How does a nanobody grip a surface where oily side chains lie among charges and exposed backbone? Burying the oily groups is favorable, but polar groups stripped of water need new partners. The toxin CcdB from Burkholderiales poses this problem.

Target: MAQFDVYTNPMADQRARIPYWLDLQSDHIAQLGSRVIIPLRTLSSMGPRIDGLQPLVTVGQQELCADVPSVASFPARLLKTPHSSIATQRHDLIAALDYLLSGF

Starting nanobody: QVQLAESGGGLVQPGGSLRLSCSASGGTFDFNFSGWYRQAPGKQRELVASILELGSVITNYADSVKGRFTISRDNVEKRVYLEMNNLKPEDTAVYYCNAHDFDDGYWGQGTQVTVSS

Here is the predicted structure of the unmutated complex.
Amino acid sequence: MAQFDVYTNPMADQRARIPYWLDLQSDHIAQLGSRVIIPLRTLSSMGPRIDGLQPLVTVGQQELCADVPSVASFPARLLKTPHSSIATQRHDLIAALDYLLSGF
Amino acid sequence: QVQLAESGGGLVQPGGSLRLSCSASGGTFDFNFSGWYRQAPGKQRELVASILELGSVITNYADSVKGRFTISRDNVEKRVYLEMNNLKPEDTAVYYCNAHDFDDGYWGQGTQVTVSS
């Protein structure tokens, strides 16, 4: 598992609204028993996005909201094989995290 | 199921003040993120103010309300407030409370704010 790995949401009843989980945990601390996760939400399931905090990302052919403000911690054992990685889209995700944590 | 409820709307003259409040029923107001949105007649719903409490407290305001509106959260009473000062006719809208956690987003039914002489 690596930073910016994308996992199919392990909670099957949520997948219509939240198809994926995004792993934001730094590779430098990957041996913790937990991971820092944000939901990737369908655009149809939410209101207007907050510019800078909820960037758009693409997973496969699907455009999703990276809902950085909803960040949470989950046991690493819930994360199986990654579906994909969006590390190539890291710029907006890192900017959203910086904004979340420092307000700039 | 969690349901959000807004209160504190009403009719006020220009230059006046109102305080909106948002609370939850069917659970507690225990969200990291909450905000106020508004929708004026003929316009799209827009973000007015948001508050995030995750390590830091981060507030965000629409340019049109900066310096006049203040969002806050009362963790004892489990409410989110919007203090609206120096109200203008342009602030006339239905105001909606929004909050979300990891699993779901929640909206209130809205409260009307009318600024008119």

Every structure here, and every gain, loss or tie, is a computational estimate. Residues are numbered sequentially along each chain, not by an antibody scheme. Substitutions are always in the binder, and each variant is compared with the reference, the best design so far.

## Position 104

The starting design has no reliable pose, so its contacts are unknown. What does D to E at position 104, in CDR3, do to binding?

Result: Predicted binding holds steady. Lengthening the acid leaves the pose unresolved.

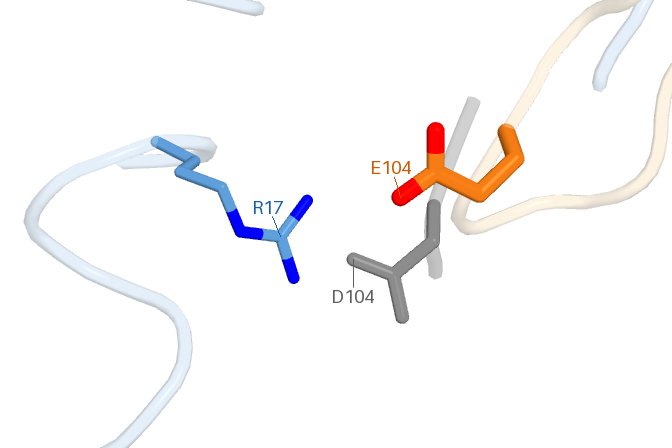
D to E at position 104 near the target's R17, with the old side chain gray, the new one orange and target residues blue. Each close-up shows one of several predicted models, with close polar atoms joined by dashes; the text counts only contacts that most of the models share.

## Position 52

Is L to H at position 52, in CDR2, a gain or a loss?

Result: A predicted loss. This more polar ring brings no dependable pose, so contacts cannot tell us why.

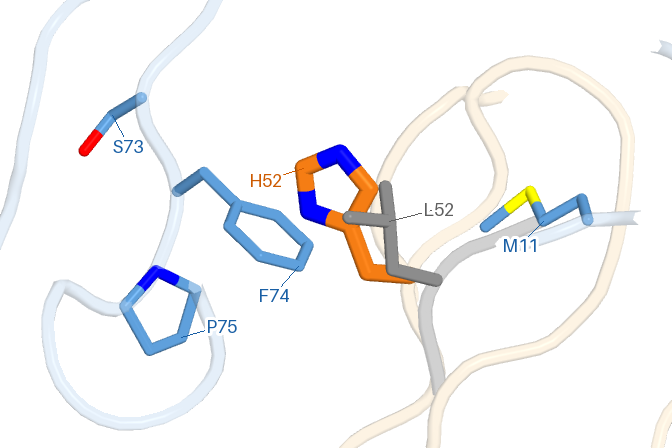
L to H at position 52, with the old binder laid onto the new pose, near the target's S73, F74 and P75.

## Position 102

Is F to K at position 102, in CDR3, likely to hurt the interaction?

Result: Yes, it is predicted to hurt. Trading an oily ring for a charge may be costly, though the pose remains uncertain.

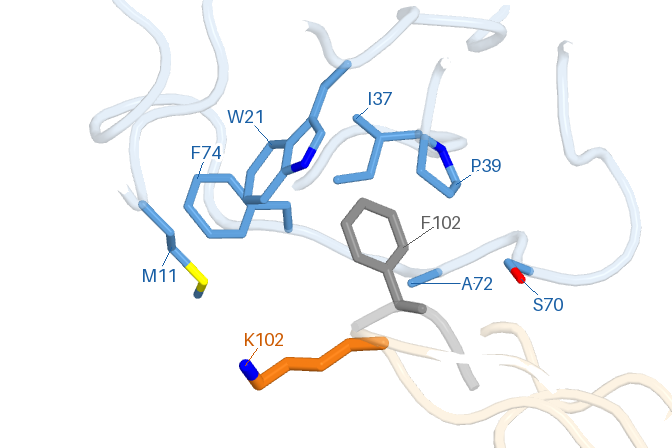
F to K at position 102, with the target's W21, I37, P39 and F74.

## Position 50

What does S to R at position 50, in CDR2, do?

Result: It weakens predicted binding. Arginine may be too large or too charged, but there is no trustworthy pose to check.

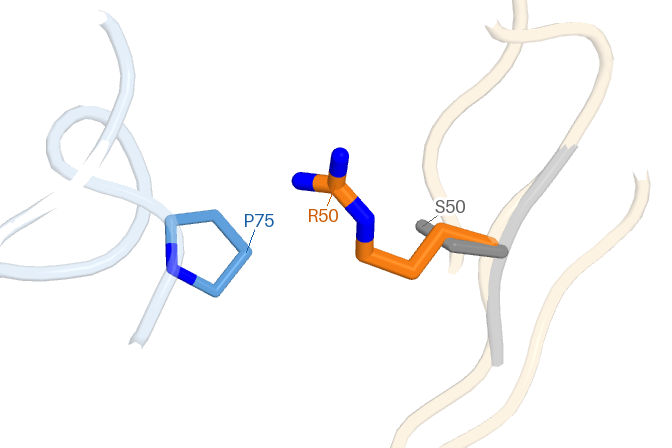
S to R at position 50, with the old binder laid onto the new pose, near the target's P75.

## Positions 56 and 103

Take S to G at position 56, in CDR2, together with D to V at position 103, in CDR3. Gain or loss?

Result: A predicted gain, and both are kept. A credible pose appears, in which the backbone of V103 hydrogen-bonds to the target's R41, while G56 makes no lasting contact. We cannot divide the credit between them.

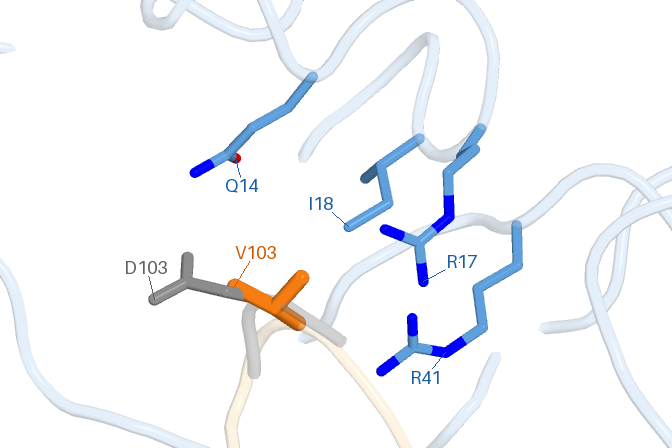
D to V at position 103, with the target's Q14, R17, I18 and R41.

## Position 58

I58, in CDR2, rests against the target's L101. Is I to R at position 58 likely to hurt?

Result: No, it is predicted to help greatly and joins the reference. R58 also rests on L101, so the contacts alone don't explain the jump. Arginine may suit this spot because its stem can pack while its tip offers hydrogen bonds.

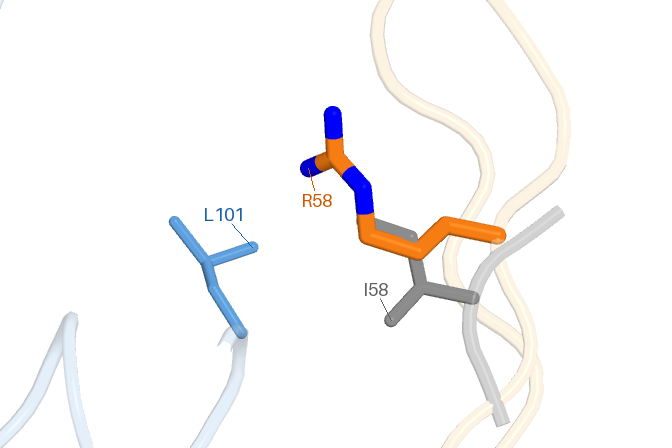
I to R at position 58, beside the target's L101.

## Positions 52 and 103

L52 lies against the target's V71 and L100, and V103 has its backbone bond to R41. What happens with L to Q at position 52 plus V to T at position 103?

Result: Predicted binding weakens sharply, and the pose becomes unreliable. Both substitutions add polarity. Glutamine seems ill-suited to oily neighbors, but either change could be responsible.

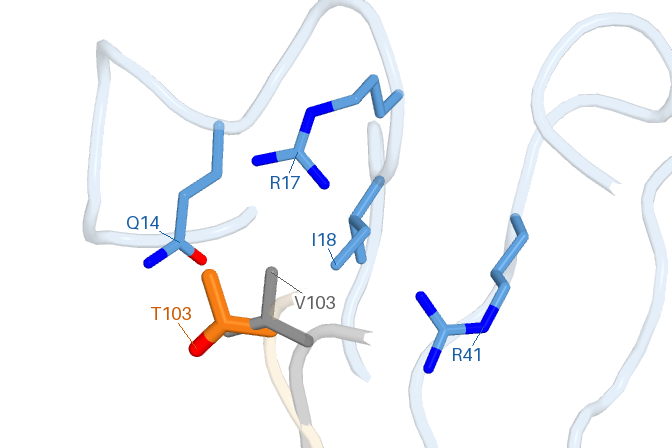
V to T at position 103, with the target's Q14, R17, I18 and R41.

## Position 100

H100, in CDR3, contacts the target's P69 and S70 and hydrogen-bonds to the latter. Is H to F at position 100 a gain or a loss?

Result: A computed loss. F100 touches the target's I50 and P69, but its ring cannot make the bond to S70. That polar link probably matters more than the new oily contact.

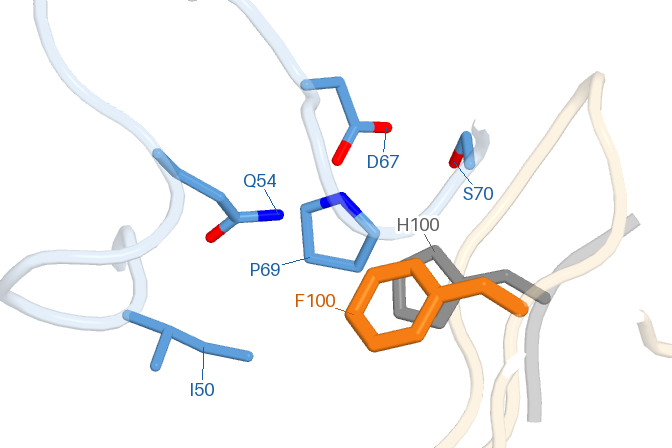
H to F at position 100, with the target's I50, P69 and S70.

## Position 104 again

D104 now forms a salt bridge with the target's R17. Should D to N at position 104 hurt?

Result: No, it is expected to help, and it is carried forward. N104 holds R17 through a hydrogen bond. Perhaps a neutral amide sheds water more cheaply than an acid, which would also fit glutamate's earlier lack of benefit.

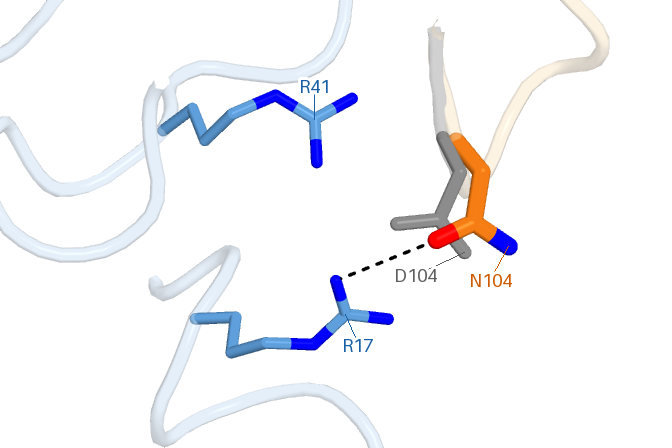
D to N at position 104, with the target's R17 and R41.

## Position 52 again

In this reference, L52 only grazes the target's V71 and L101. What does L to Y at position 52 do?

Result: It greatly weakens predicted binding, and no convincing pose survives. Light contact need not mean spare room. Given the histidine and glutamine variants, this position seems to prefer a compact, nonpolar side chain.

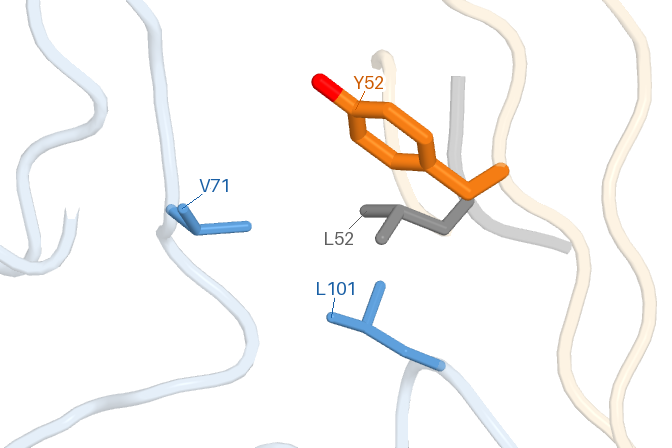
L to Y at position 52, with the variant laid onto the earlier design's pose, near the target's V71 and L101.

## Position 102 again

F102 nestles among the target's W21, I37, I38, P39, A72 and F74, and its backbone bonds to R41. Is F to L at position 102 a gain or a loss?

Result: Neither, by prediction, so the reference stands. L102 loses I38, F74 and the backbone bond. Elsewhere, the binder's R45 and W107 reach the target's P48, and V103 reaches Q14, perhaps compensating. Unlike lysine, leucine keeps this patch oily.

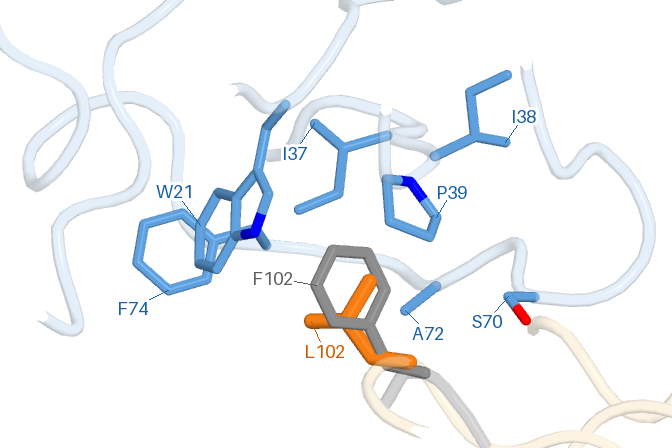
F to L at position 102, with the target's W21, I37, I38, P39, A72 and F74.

## Position 50 again

S50 makes no consistent contact with the target. Is S to Q at position 50 likely to hurt?

Result: Yes, the predicted loss is large, and the pose is no longer dependable. Since arginine also fares worse, there may be room only for a small residue.

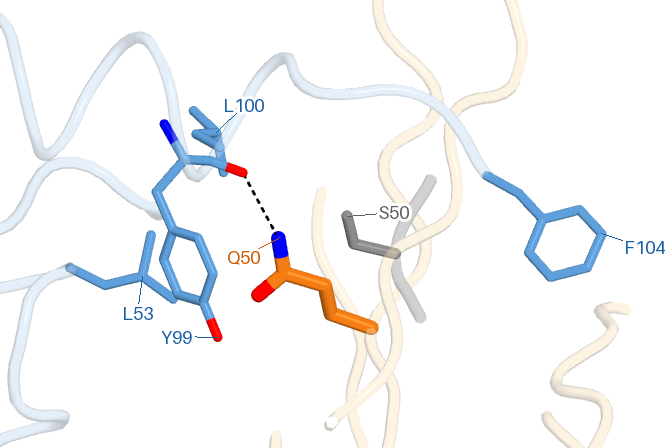
S to Q at position 50, with the target's L53, Y99, L100 and F104.

## Positions 58 and 102

R58 now both leans on the target's L101 and hydrogen-bonds to its backbone, while F102 keeps its oily patch and its bond to R41. What does R to L at position 58 do alongside F to L at position 102?

Result: Predicted binding falls steeply, leaving no reliable pose. L102 alone is tolerated, so suspicion falls on position 58, though the pairing may matter. Leucine, like the original isoleucine, has no side-chain hydrogen bond to offer.

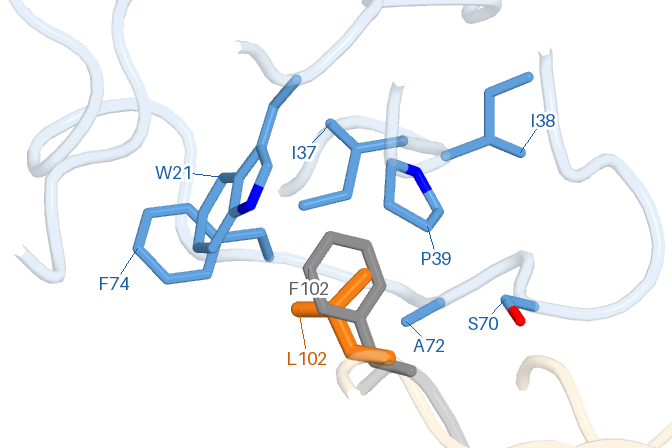
F to L at position 102 in the double variant, with the target's W21, I37, P39 and F74.

## Position 54

L54, in CDR2, covers the target's V36, V71, A72 and S73. Is L to F at position 54 a gain or a loss?

Result: A computed wash, and L54 stays. The ring covers the same residues, while the binder's L52 gains the target's L100 and W107 gains P48. Either oily shape appears adequate.

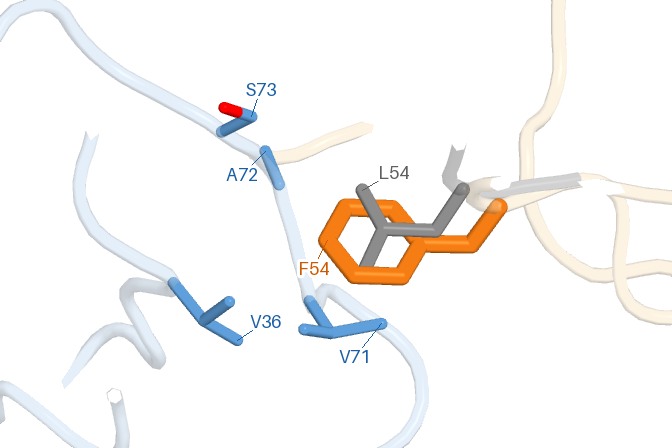
L to F at position 54, with the target's V36, V71, A72 and S73.

## Position 34

S34, in CDR1, has no persistent contact with the target. Is S to L at position 34 likely to hurt?

Result: No, it is predicted to help and becomes the reference. L34 makes no persistent contact either. The binder's L52 gains the target's L100 and W107 gains P48, while H100 stops packing against S70. The same gains accompany the neutral F54 variant, so they hardly explain this result. Leucine may instead steady the nanobody's own loops.

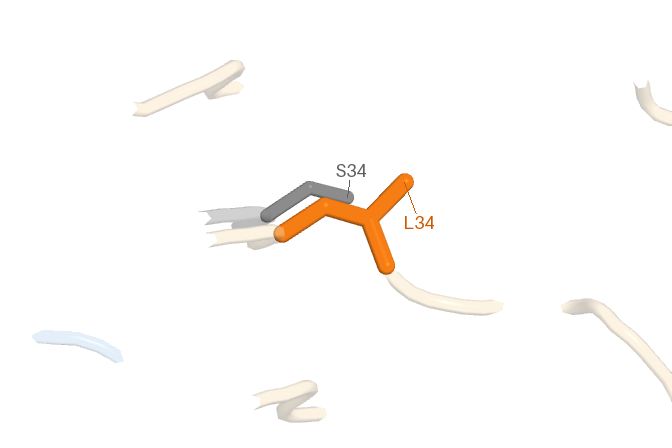
S to L at position 34, with no target residue close enough to be drawn.

## Positions 102 and 103

F102 still fills its oily patch, and the backbone of V103 bonds to the target's R17 and R41. What does F to I at position 102 do with V to A at position 103?

Result: Predicted binding holds steady, and neither is adopted. I102 reaches only the target's W21 and A72, but A103 keeps both bonds, which need no particular side chain. The binder's L54 picks up the target's S73 and H100 packs on S70 again, possibly offsetting the loss.

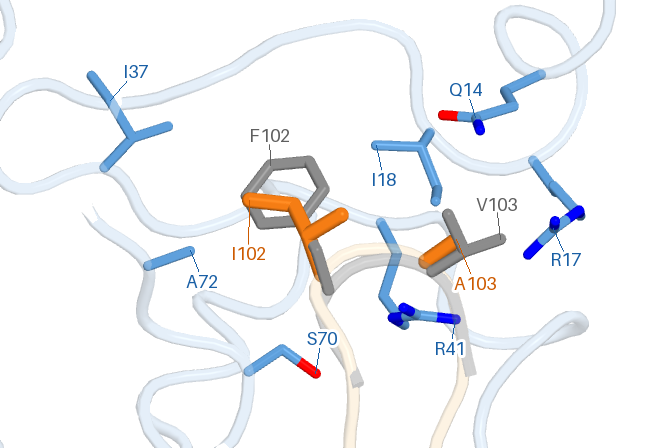
F to I at position 102 and V to A at position 103, with the target's R17, I37, R41 and A72.

## What the target asks for

The best design carries L34, G56, R58, V103 and N104. It is predicted to bind far better than the start, with a confidently modelled interface.

Final nanobody: QVQLAESGGGLVQPGGSLRLSCSASGGTFDFNFLGWYRQAPGKQRELVASILELGGVRTNYADSVKGRFTISRDNVEKRVYLEMNNLKPEDTAVYYCNAHDFVNGYWGQGTQVTVSS

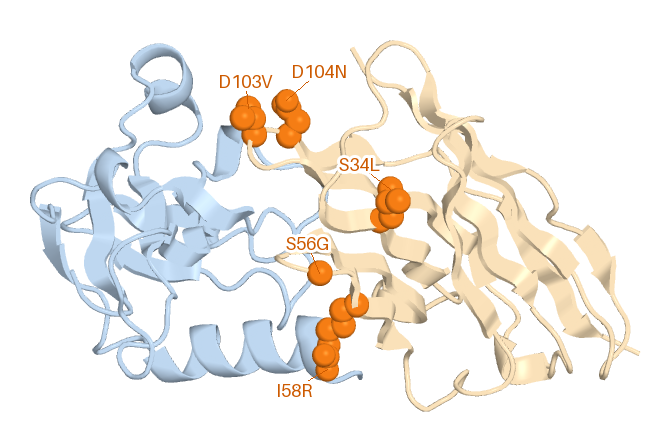
The whole final complex, with the target pale blue, the binder pale orange and side chains that differ from the start as orange spheres.

In CDR3, the predictions favor an oily residue at 102 against the target's strands around W21, I37 and F74, with phenylalanine reaching furthest. Around it they favor polar links: H100 to the target's S70, the backbone at 103 to R17 and R41, and a neutral amide at 104 to R17.

In CDR2, they favor leucine at 52, leucine or phenylalanine at 54, and arginine at 58 to meet both the side chain and backbone of the target's L101. Leucine at 34 seems to help indirectly. Untested positions also contribute: the binder's F33 meets the target's P69 and L100, framework residues Y37, R45 and W107 meet I50, and L47, N60, A62 and D63 surround the target's terminal F104.

The predictions argue against enlarging position 50, placing polar or aromatic side chains at 52, putting lysine at 102, and giving up the side-chain hydrogen bonds at 58 and 100.